Q: A phenylalanine stands out at this site, on a strand just before a histidine-glycine loop. The target is a DUF3081 family protein from Shewanella, and the binder is a nanobody.

Target: MNHAINMTQALRVYALVIDKGTKAQDSQQANTQQLNTESDDNSYCYEEMLAWSDYDGYTAYLKYNQVTLTLLFHGKYLLDYPSDAKLAAFIQKLNKLANEVK

Starting nanobody: QVQLQESGGGLVQAGGSLRLSCAASGRTFGLFAMGWFRQAPGKEREFVTAISARGGDTNYADSVKGRFTISRDNAKNTAYLQMNSLKPEDTAVYYCAGNVLGDLTGPEYVNYWGQGTQVTVSS

How do they meet?

A: Everything here, structures and outcomes alike, is predicted rather than measured, and real binding may differ. Numbering runs sequentially along each chain. The phenylalanine, target Phe73, joins Leu11, Ala60 and Leu71 around the nanobody's CDR3 Leu101. CDR1 rests on target Ile18 and Tyr44, while CDR2 meets the target loop from Tyr55 to Tyr58.

Q: What does p.Arg54Asn + p.Asn111Ser do?

A: Computed binding goes down. CDR2 Arg54 originally contacts target Tyr55 and Asp56, and CDR3 Asn111 hydrogen-bonds to the target's Leu11 backbone. The candidate cannot be placed reliably, so its new contacts are unknown.

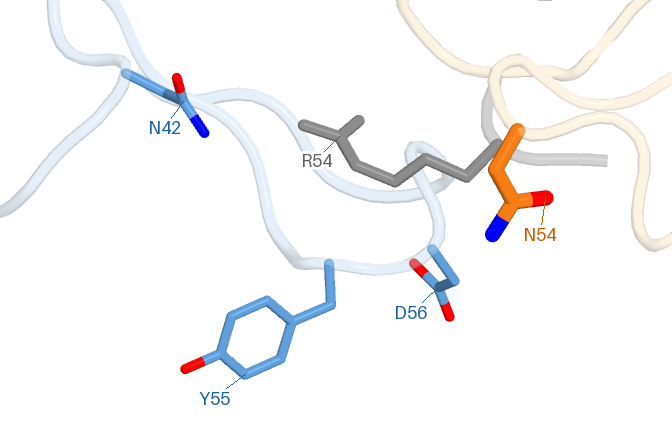
Here p.Arg54Asn appears near target Tyr55 and Asp56, with the old side chain gray, the new orange and the target's residues blue. Only one of the repeated predictions is pictured each time, with dashes for its possible hydrogen bonds; the text follows the consensus of the predictions, so the two can differ.

Q: And p.Thr28Val + p.Arg54Ser?

A: This is predicted to be neutral. In CDR1, valine leans on target Ile18 as threonine does. Ser54 gives up target Tyr55 but adds a hydrogen bond to Asp56, which may compensate. The starting design stays.

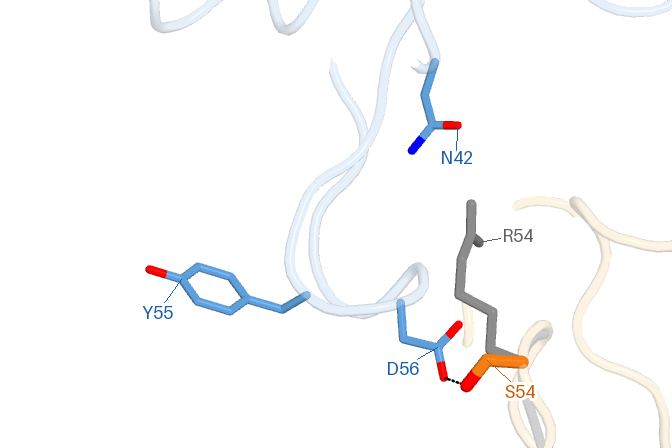
The p.Arg54Ser swap is shown beside target Tyr55 and Asp56.

Q: What about p.Ser52Thr in CDR2?

A: It is computed to be favorable, and becomes the best design so far. Threonine keeps the hydrogen bond to target Asp56 and also reaches target Tyr58, probably through its extra methyl group. The backbone of binder Gly56 gains a bond to target Asp56 too.

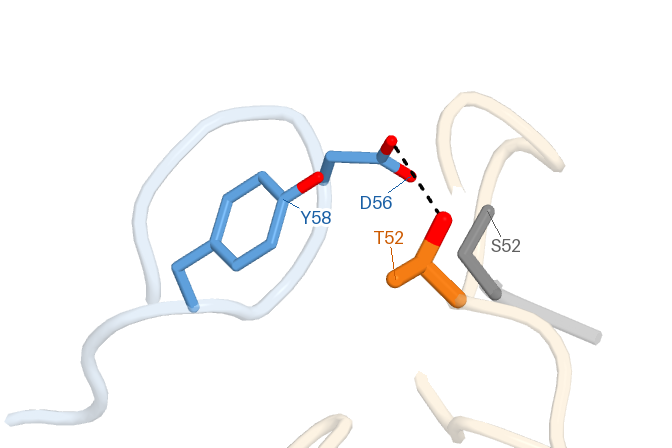
Target Asp56 and Tyr58 accompany p.Ser52Thr.

Q: Building on that, p.Asn111Val?

A: Computed binding holds steady, and the swap is not kept. A hydrogen bond to the backbone of target Leu11 gives way to nonpolar contact with that residue, apparently an even trade.

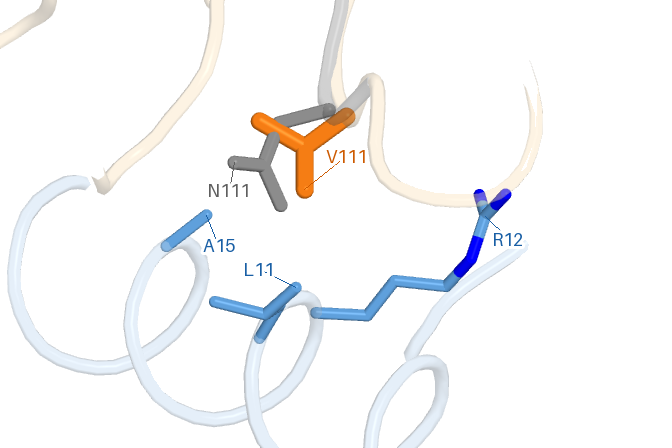
The p.Asn111Val swap is drawn with target Leu11, Arg12 and Ala15.

Q: How does p.Gly102Pro fare in CDR3?

A: It is predicted to be neutral and is set aside. Proline, lacking an amide hydrogen, loses glycine's backbone bond to target Gly57. New contact with the target's Tyr58 and Phe73 rings may offset that.

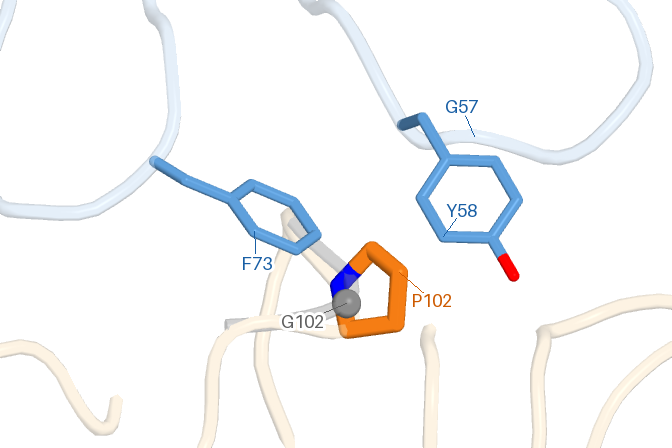
Target Gly57, Tyr58 and Phe73 surround p.Gly102Pro.

Q: What happens with p.Gly56Ser + p.Val100Ile + p.Leu101Gln + p.Asp103Glu?

A: Computed binding drops sharply, and no dependable arrangement emerges. CDR3 Leu101 normally sits among target Leu11, Ala60, Leu71 and Phe73, where polar glutamine would plausibly fit poorly. But the other swaps alter residues touching target Asp56, Tyr14 and His74, so the blame cannot be assigned.

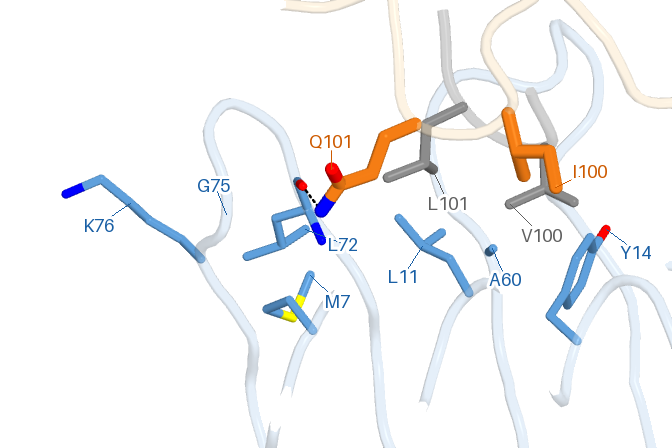
The swaps p.Leu101Gln and p.Val100Ile appear with target Leu11, Tyr14 and Ala60.

Q: And p.Phe32Tyr + p.Ala53Pro + p.Gly102Pro + p.Leu104Phe?

A: Together they are predicted to boost binding, and all are carried forward. CDR1 Tyr32 keeps target Ile18, adds Ala15 and offers its hydroxyl to Asp19, which binder Thr28 and Tyr112 now also bond. CDR2 Pro53 settles against target Asp56 and Gly57, where alanine hardly reaches, and Pro102 covers target Gly57, Tyr58 and Phe73. Binder position 104 makes no lasting contact either way. No single swap can claim the gain.

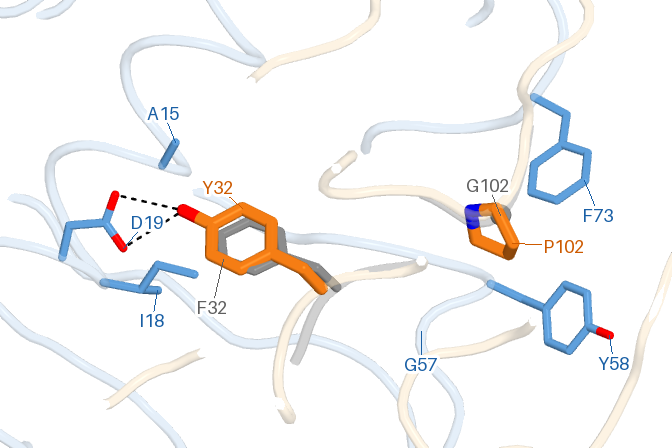
The swaps p.Gly102Pro and p.Phe32Tyr are shown with target Ile18, Asp19, Tyr58 and Phe73.

Q: From there, p.Pro53Tyr + p.Asn111Asp?

A: The pair is computed to be unfavorable. Tyr53 touches the same target residues as proline, but Asp111 loses the bond to target Leu11, and binder Tyr112 lets go of target Asp19. A charge beside that leucine may be part of the cost.

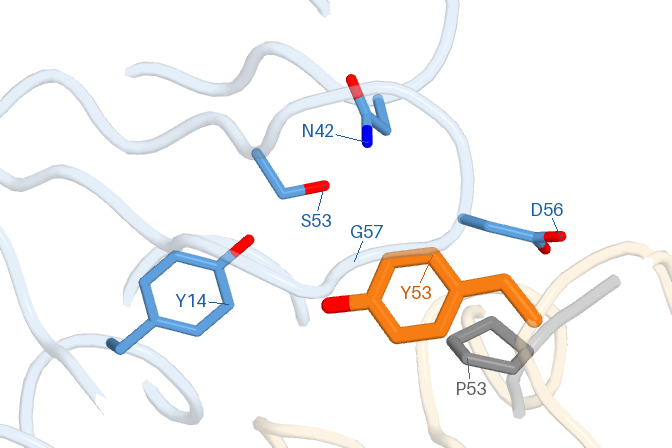
The p.Pro53Tyr swap appears near target Asp56 and Gly57.

Q: What does p.Asp103Tyr do alone?

A: It is predicted to be strongly deleterious. This CDR3 aspartate hydrogen-bonds to the backbone of target His74. Tyrosine keeps contact with target Phe73 and adds Tyr58, but forfeits that bond, and binder Pro102 comes off Phe73. The small polar anchor seems to be worth more than the added packing.

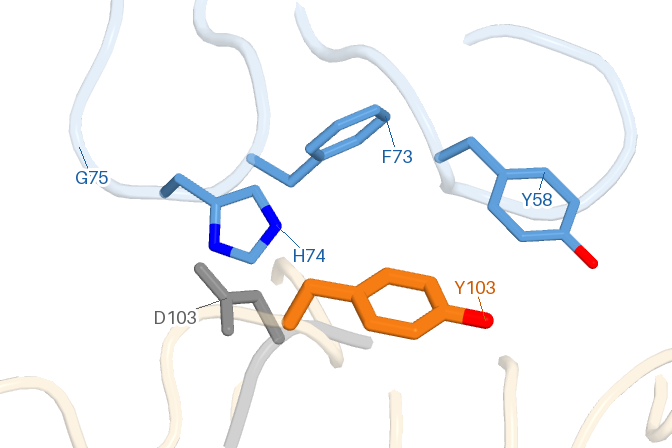
Target Tyr58, Phe73 and His74 are drawn around p.Asp103Tyr.

Q: How about p.Leu31Lys + p.Pro53Phe + p.Arg54Ile + p.Asn111Lys?

A: Computed binding falls steeply, with no trustworthy placement. CDR1 Leu31 ordinarily lies against target Ile18 and Tyr44, and Asn111 beside target Leu11. Lysines may suit those nonpolar neighbors badly, though the CDR2 swaps could also contribute.

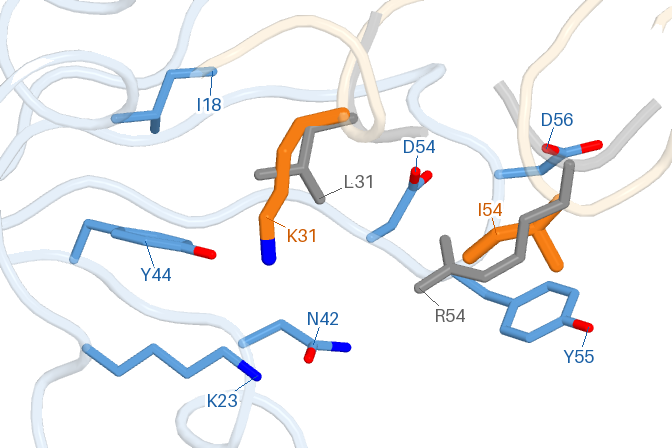
The swaps p.Leu31Lys and p.Arg54Ile are laid onto the earlier design's pose, near target Ile18, Tyr44 and Tyr55.

Q: And p.Tyr32Phe + p.Thr52Ser + p.Val100Pro + p.Pro102Gly?

A: This candidate is predicted to diminish binding. Phe32 cannot hydrogen-bond to target Asp19, Ser52 loses target Tyr58, and Gly102 trades ring contacts for its old backbone bond. In CDR3, Pro100 retains target Tyr14 but not valine's contacts with Leu11 and Ala15. The losses probably add up.

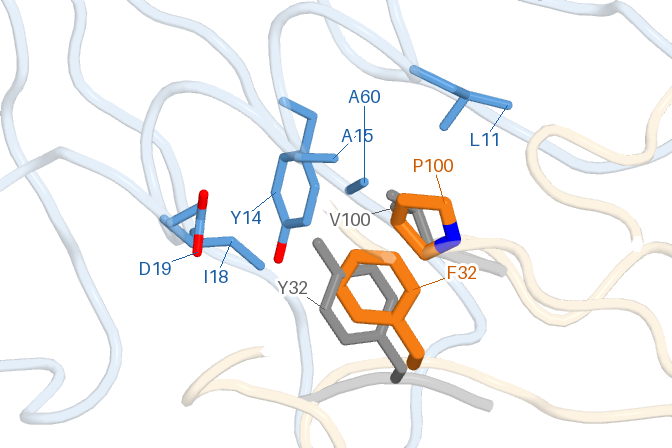
The swaps p.Val100Pro and p.Tyr32Phe appear with target Leu11, Tyr14, Ala15 and Asp19.

Q: What of p.Pro53Ala + p.Arg54Asn + p.Tyr109Asp + p.Tyr112Arg?

A: The set is computed to be unfavorable. CDR3 Arg112 turns a hydrogen bond with target Asp19 into a salt bridge, but Asp109 abandons target Leu11, Ala53 only grazes target Asp56, and Asn54 no longer lies against target Tyr55. The lost packing may outweigh the charge pair.

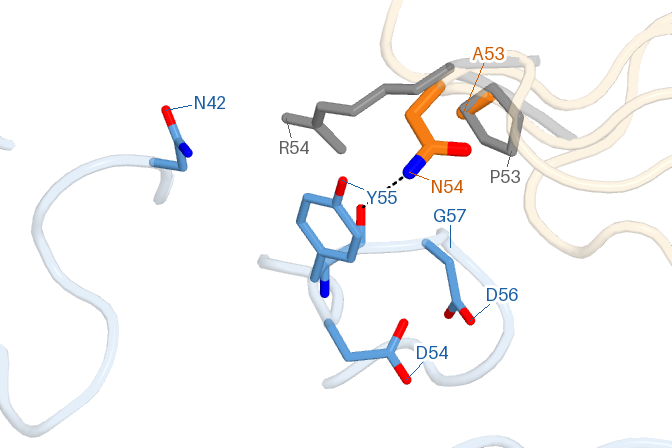
Target Tyr55, Asp56 and Gly57 accompany p.Arg54Asn and p.Pro53Ala.

Q: What comes of p.Tyr32Leu + p.Gly55Tyr + p.Pro102Glu + p.Tyr112Asn?

A: It is predicted to diminish binding greatly, and the complex is too uncertain to read. The swaps remove two tyrosines that bond target Asp19 and the proline against target Phe73, and add bulk to CDR2. Any of these could matter.

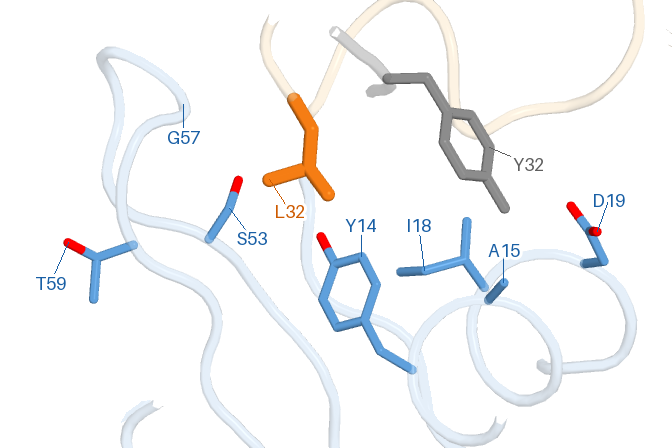
The p.Tyr32Leu swap is drawn with target Ala15, Ile18 and Asp19.

Q: And p.Tyr109Trp + p.Asn111Val?

A: Computed binding goes up substantially, making this the best design so far. Where Tyr109 touches only target Leu11, the larger tryptophan spans Thr8, Leu11, His74 and Gly75, bridging helix and loop. Val111 exchanges a hydrogen bond for contact with target Leu11 and Arg12. Valine alone is neutral in an earlier design, which points toward tryptophan, though the two may cooperate.

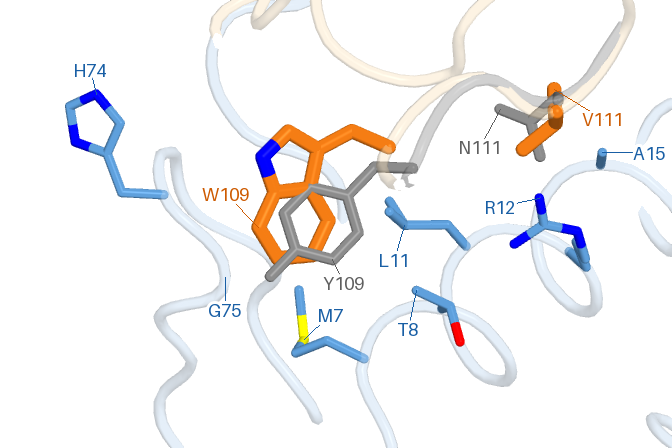
The swaps p.Tyr109Trp and p.Asn111Val appear with target Thr8, Leu11, Arg12 and His74.

Q: On that design, p.Arg27Ala + p.Tyr32His + p.Arg54Met + p.Asp57Phe?

A: This is computed to be highly unfavorable. Each swap removes hydrogen bonding: from CDR1 Arg27 to the target's Asp19 and Gly21 backbone, Tyr32 to target Ala15 and Asp19, Arg54 to target Tyr55, and CDR2 Asp57 to target Tyr58. Loosening both loops at once likely explains the drop.

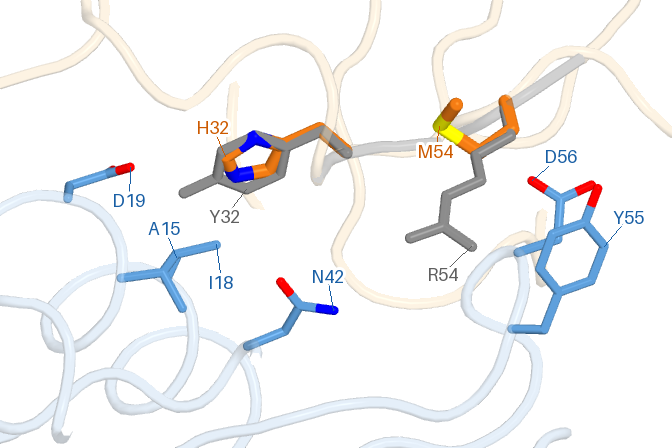
Target Ile18, Asp19, Tyr55 and Asp56 are shown with p.Arg54Met and p.Tyr32His.

Q: How does p.Asp57Glu + p.Leu101Met do?

A: Predicted binding is essentially unchanged, so neither is kept. Glutamate preserves the bond to target Tyr58. Methionine loses target Leu11 and Phe73 but keeps Thr59, Ala60, Leu71 and Leu72, suggesting that this pocket accepts another hydrophobic side chain.

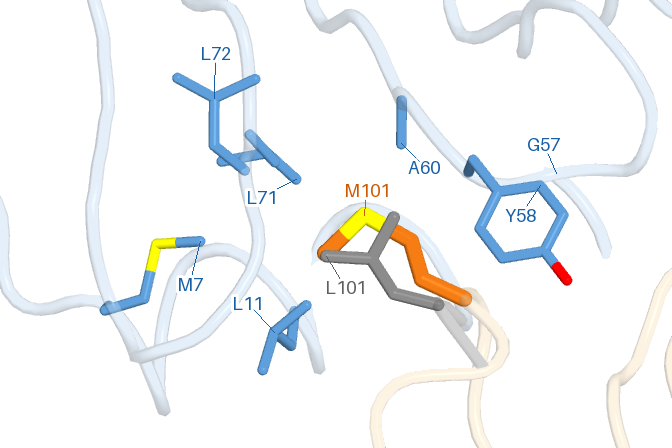
The p.Leu101Met swap sits among target Leu11, Ala60, Leu71 and Leu72.

Q: What about p.Pro102Leu?

A: It is predicted to be deleterious. Leucine restores the backbone bond to target Gly57 and touches Tyr58, but misses Phe73, while binder Thr52 loses Tyr58. Since glycine matches proline in an earlier design, leucine's bulk may be the trouble.

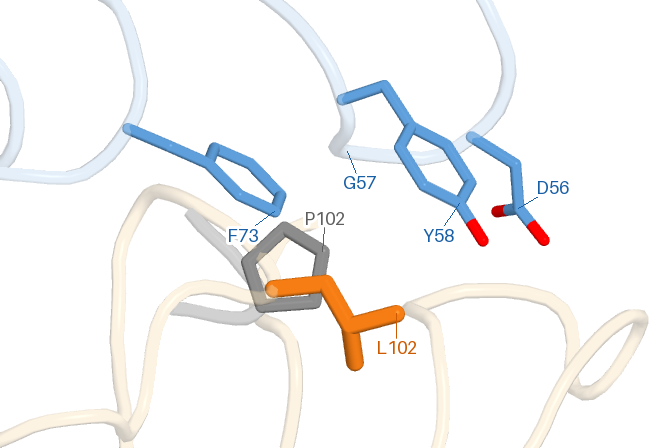
Target Gly57, Tyr58 and Phe73 frame p.Pro102Leu.

Q: And p.Arg27Leu + p.Tyr32Glu?

A: Computed binding goes far down. Leu27 cannot make arginine's bonds to the target backbone. Glu32 loses tyrosine's hold on the helix and puts a negative charge beside target Asp19, so repulsion probably compounds the losses.

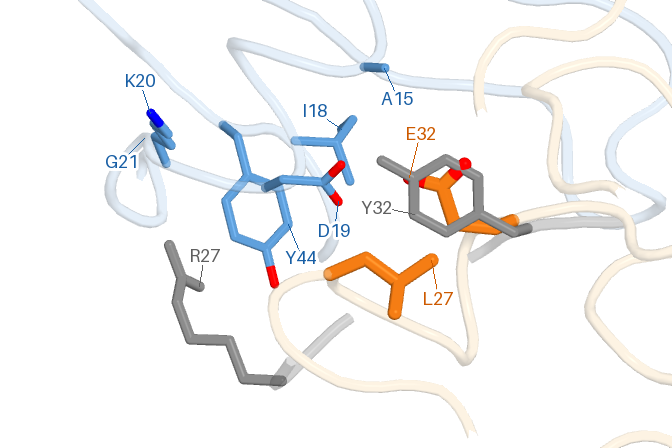
The swaps p.Tyr32Glu and p.Arg27Leu appear near target Ala15, Ile18, Asp19 and Gly21.

Q: Which design is best overall?

A: The one carrying p.Phe32Tyr + p.Ser52Thr + p.Ala53Pro + p.Gly102Pro + p.Leu104Phe + p.Tyr109Trp + p.Asn111Val. It is predicted to bind far better than the start, with a confidently modelled interface.

Its sequence: QVQLQESGGGLVQAGGSLRLSCAASGRTFGLYAMGWFRQAPGKEREFVTAITPRGGDTNYADSVKGRFTISRDNAKNTAYLQMNSLKPEDTAVYYCAGNVLPDFTGPEWVVYWGQGTQVTVSS

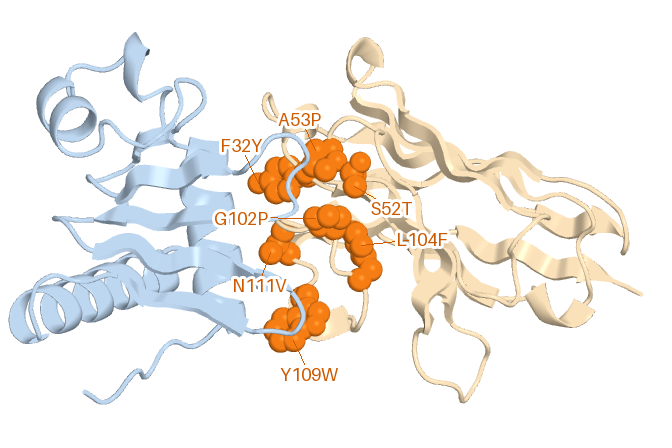
The whole complex shows the target in pale blue and the binder in pale orange, with side chains that differ from the start as orange spheres.

Q: What does this target want from a binder?

A: The predictions favor a largely hydrophobic CDR3: leucine or methionine at 101 in the pocket by target Ala60 and Leu71, compact proline at 102, and Trp109 with Val111 over target Leu11. Binder Asp103 supplies a polar anchor to the target's His74 backbone.

On either side, they favor hydrogen bonds to the target's aspartates. In CDR1, Arg27, Thr28 and Tyr32 gather around target Asp19, helped by CDR3 Tyr112. In CDR2, Thr52 bonds target Asp56, Pro53 fits against it, and an acidic side chain at 57 bonds target Tyr58.

They disfavor tyrosine at binder position 103 and leucine at 102. Judging only from combined swaps, they also argue against a negative charge facing target Asp19, polar or charged replacements at the binder's nonpolar contacts 31, 101 and 109, and stripping hydrogen bonds from CDR1 and CDR2 together.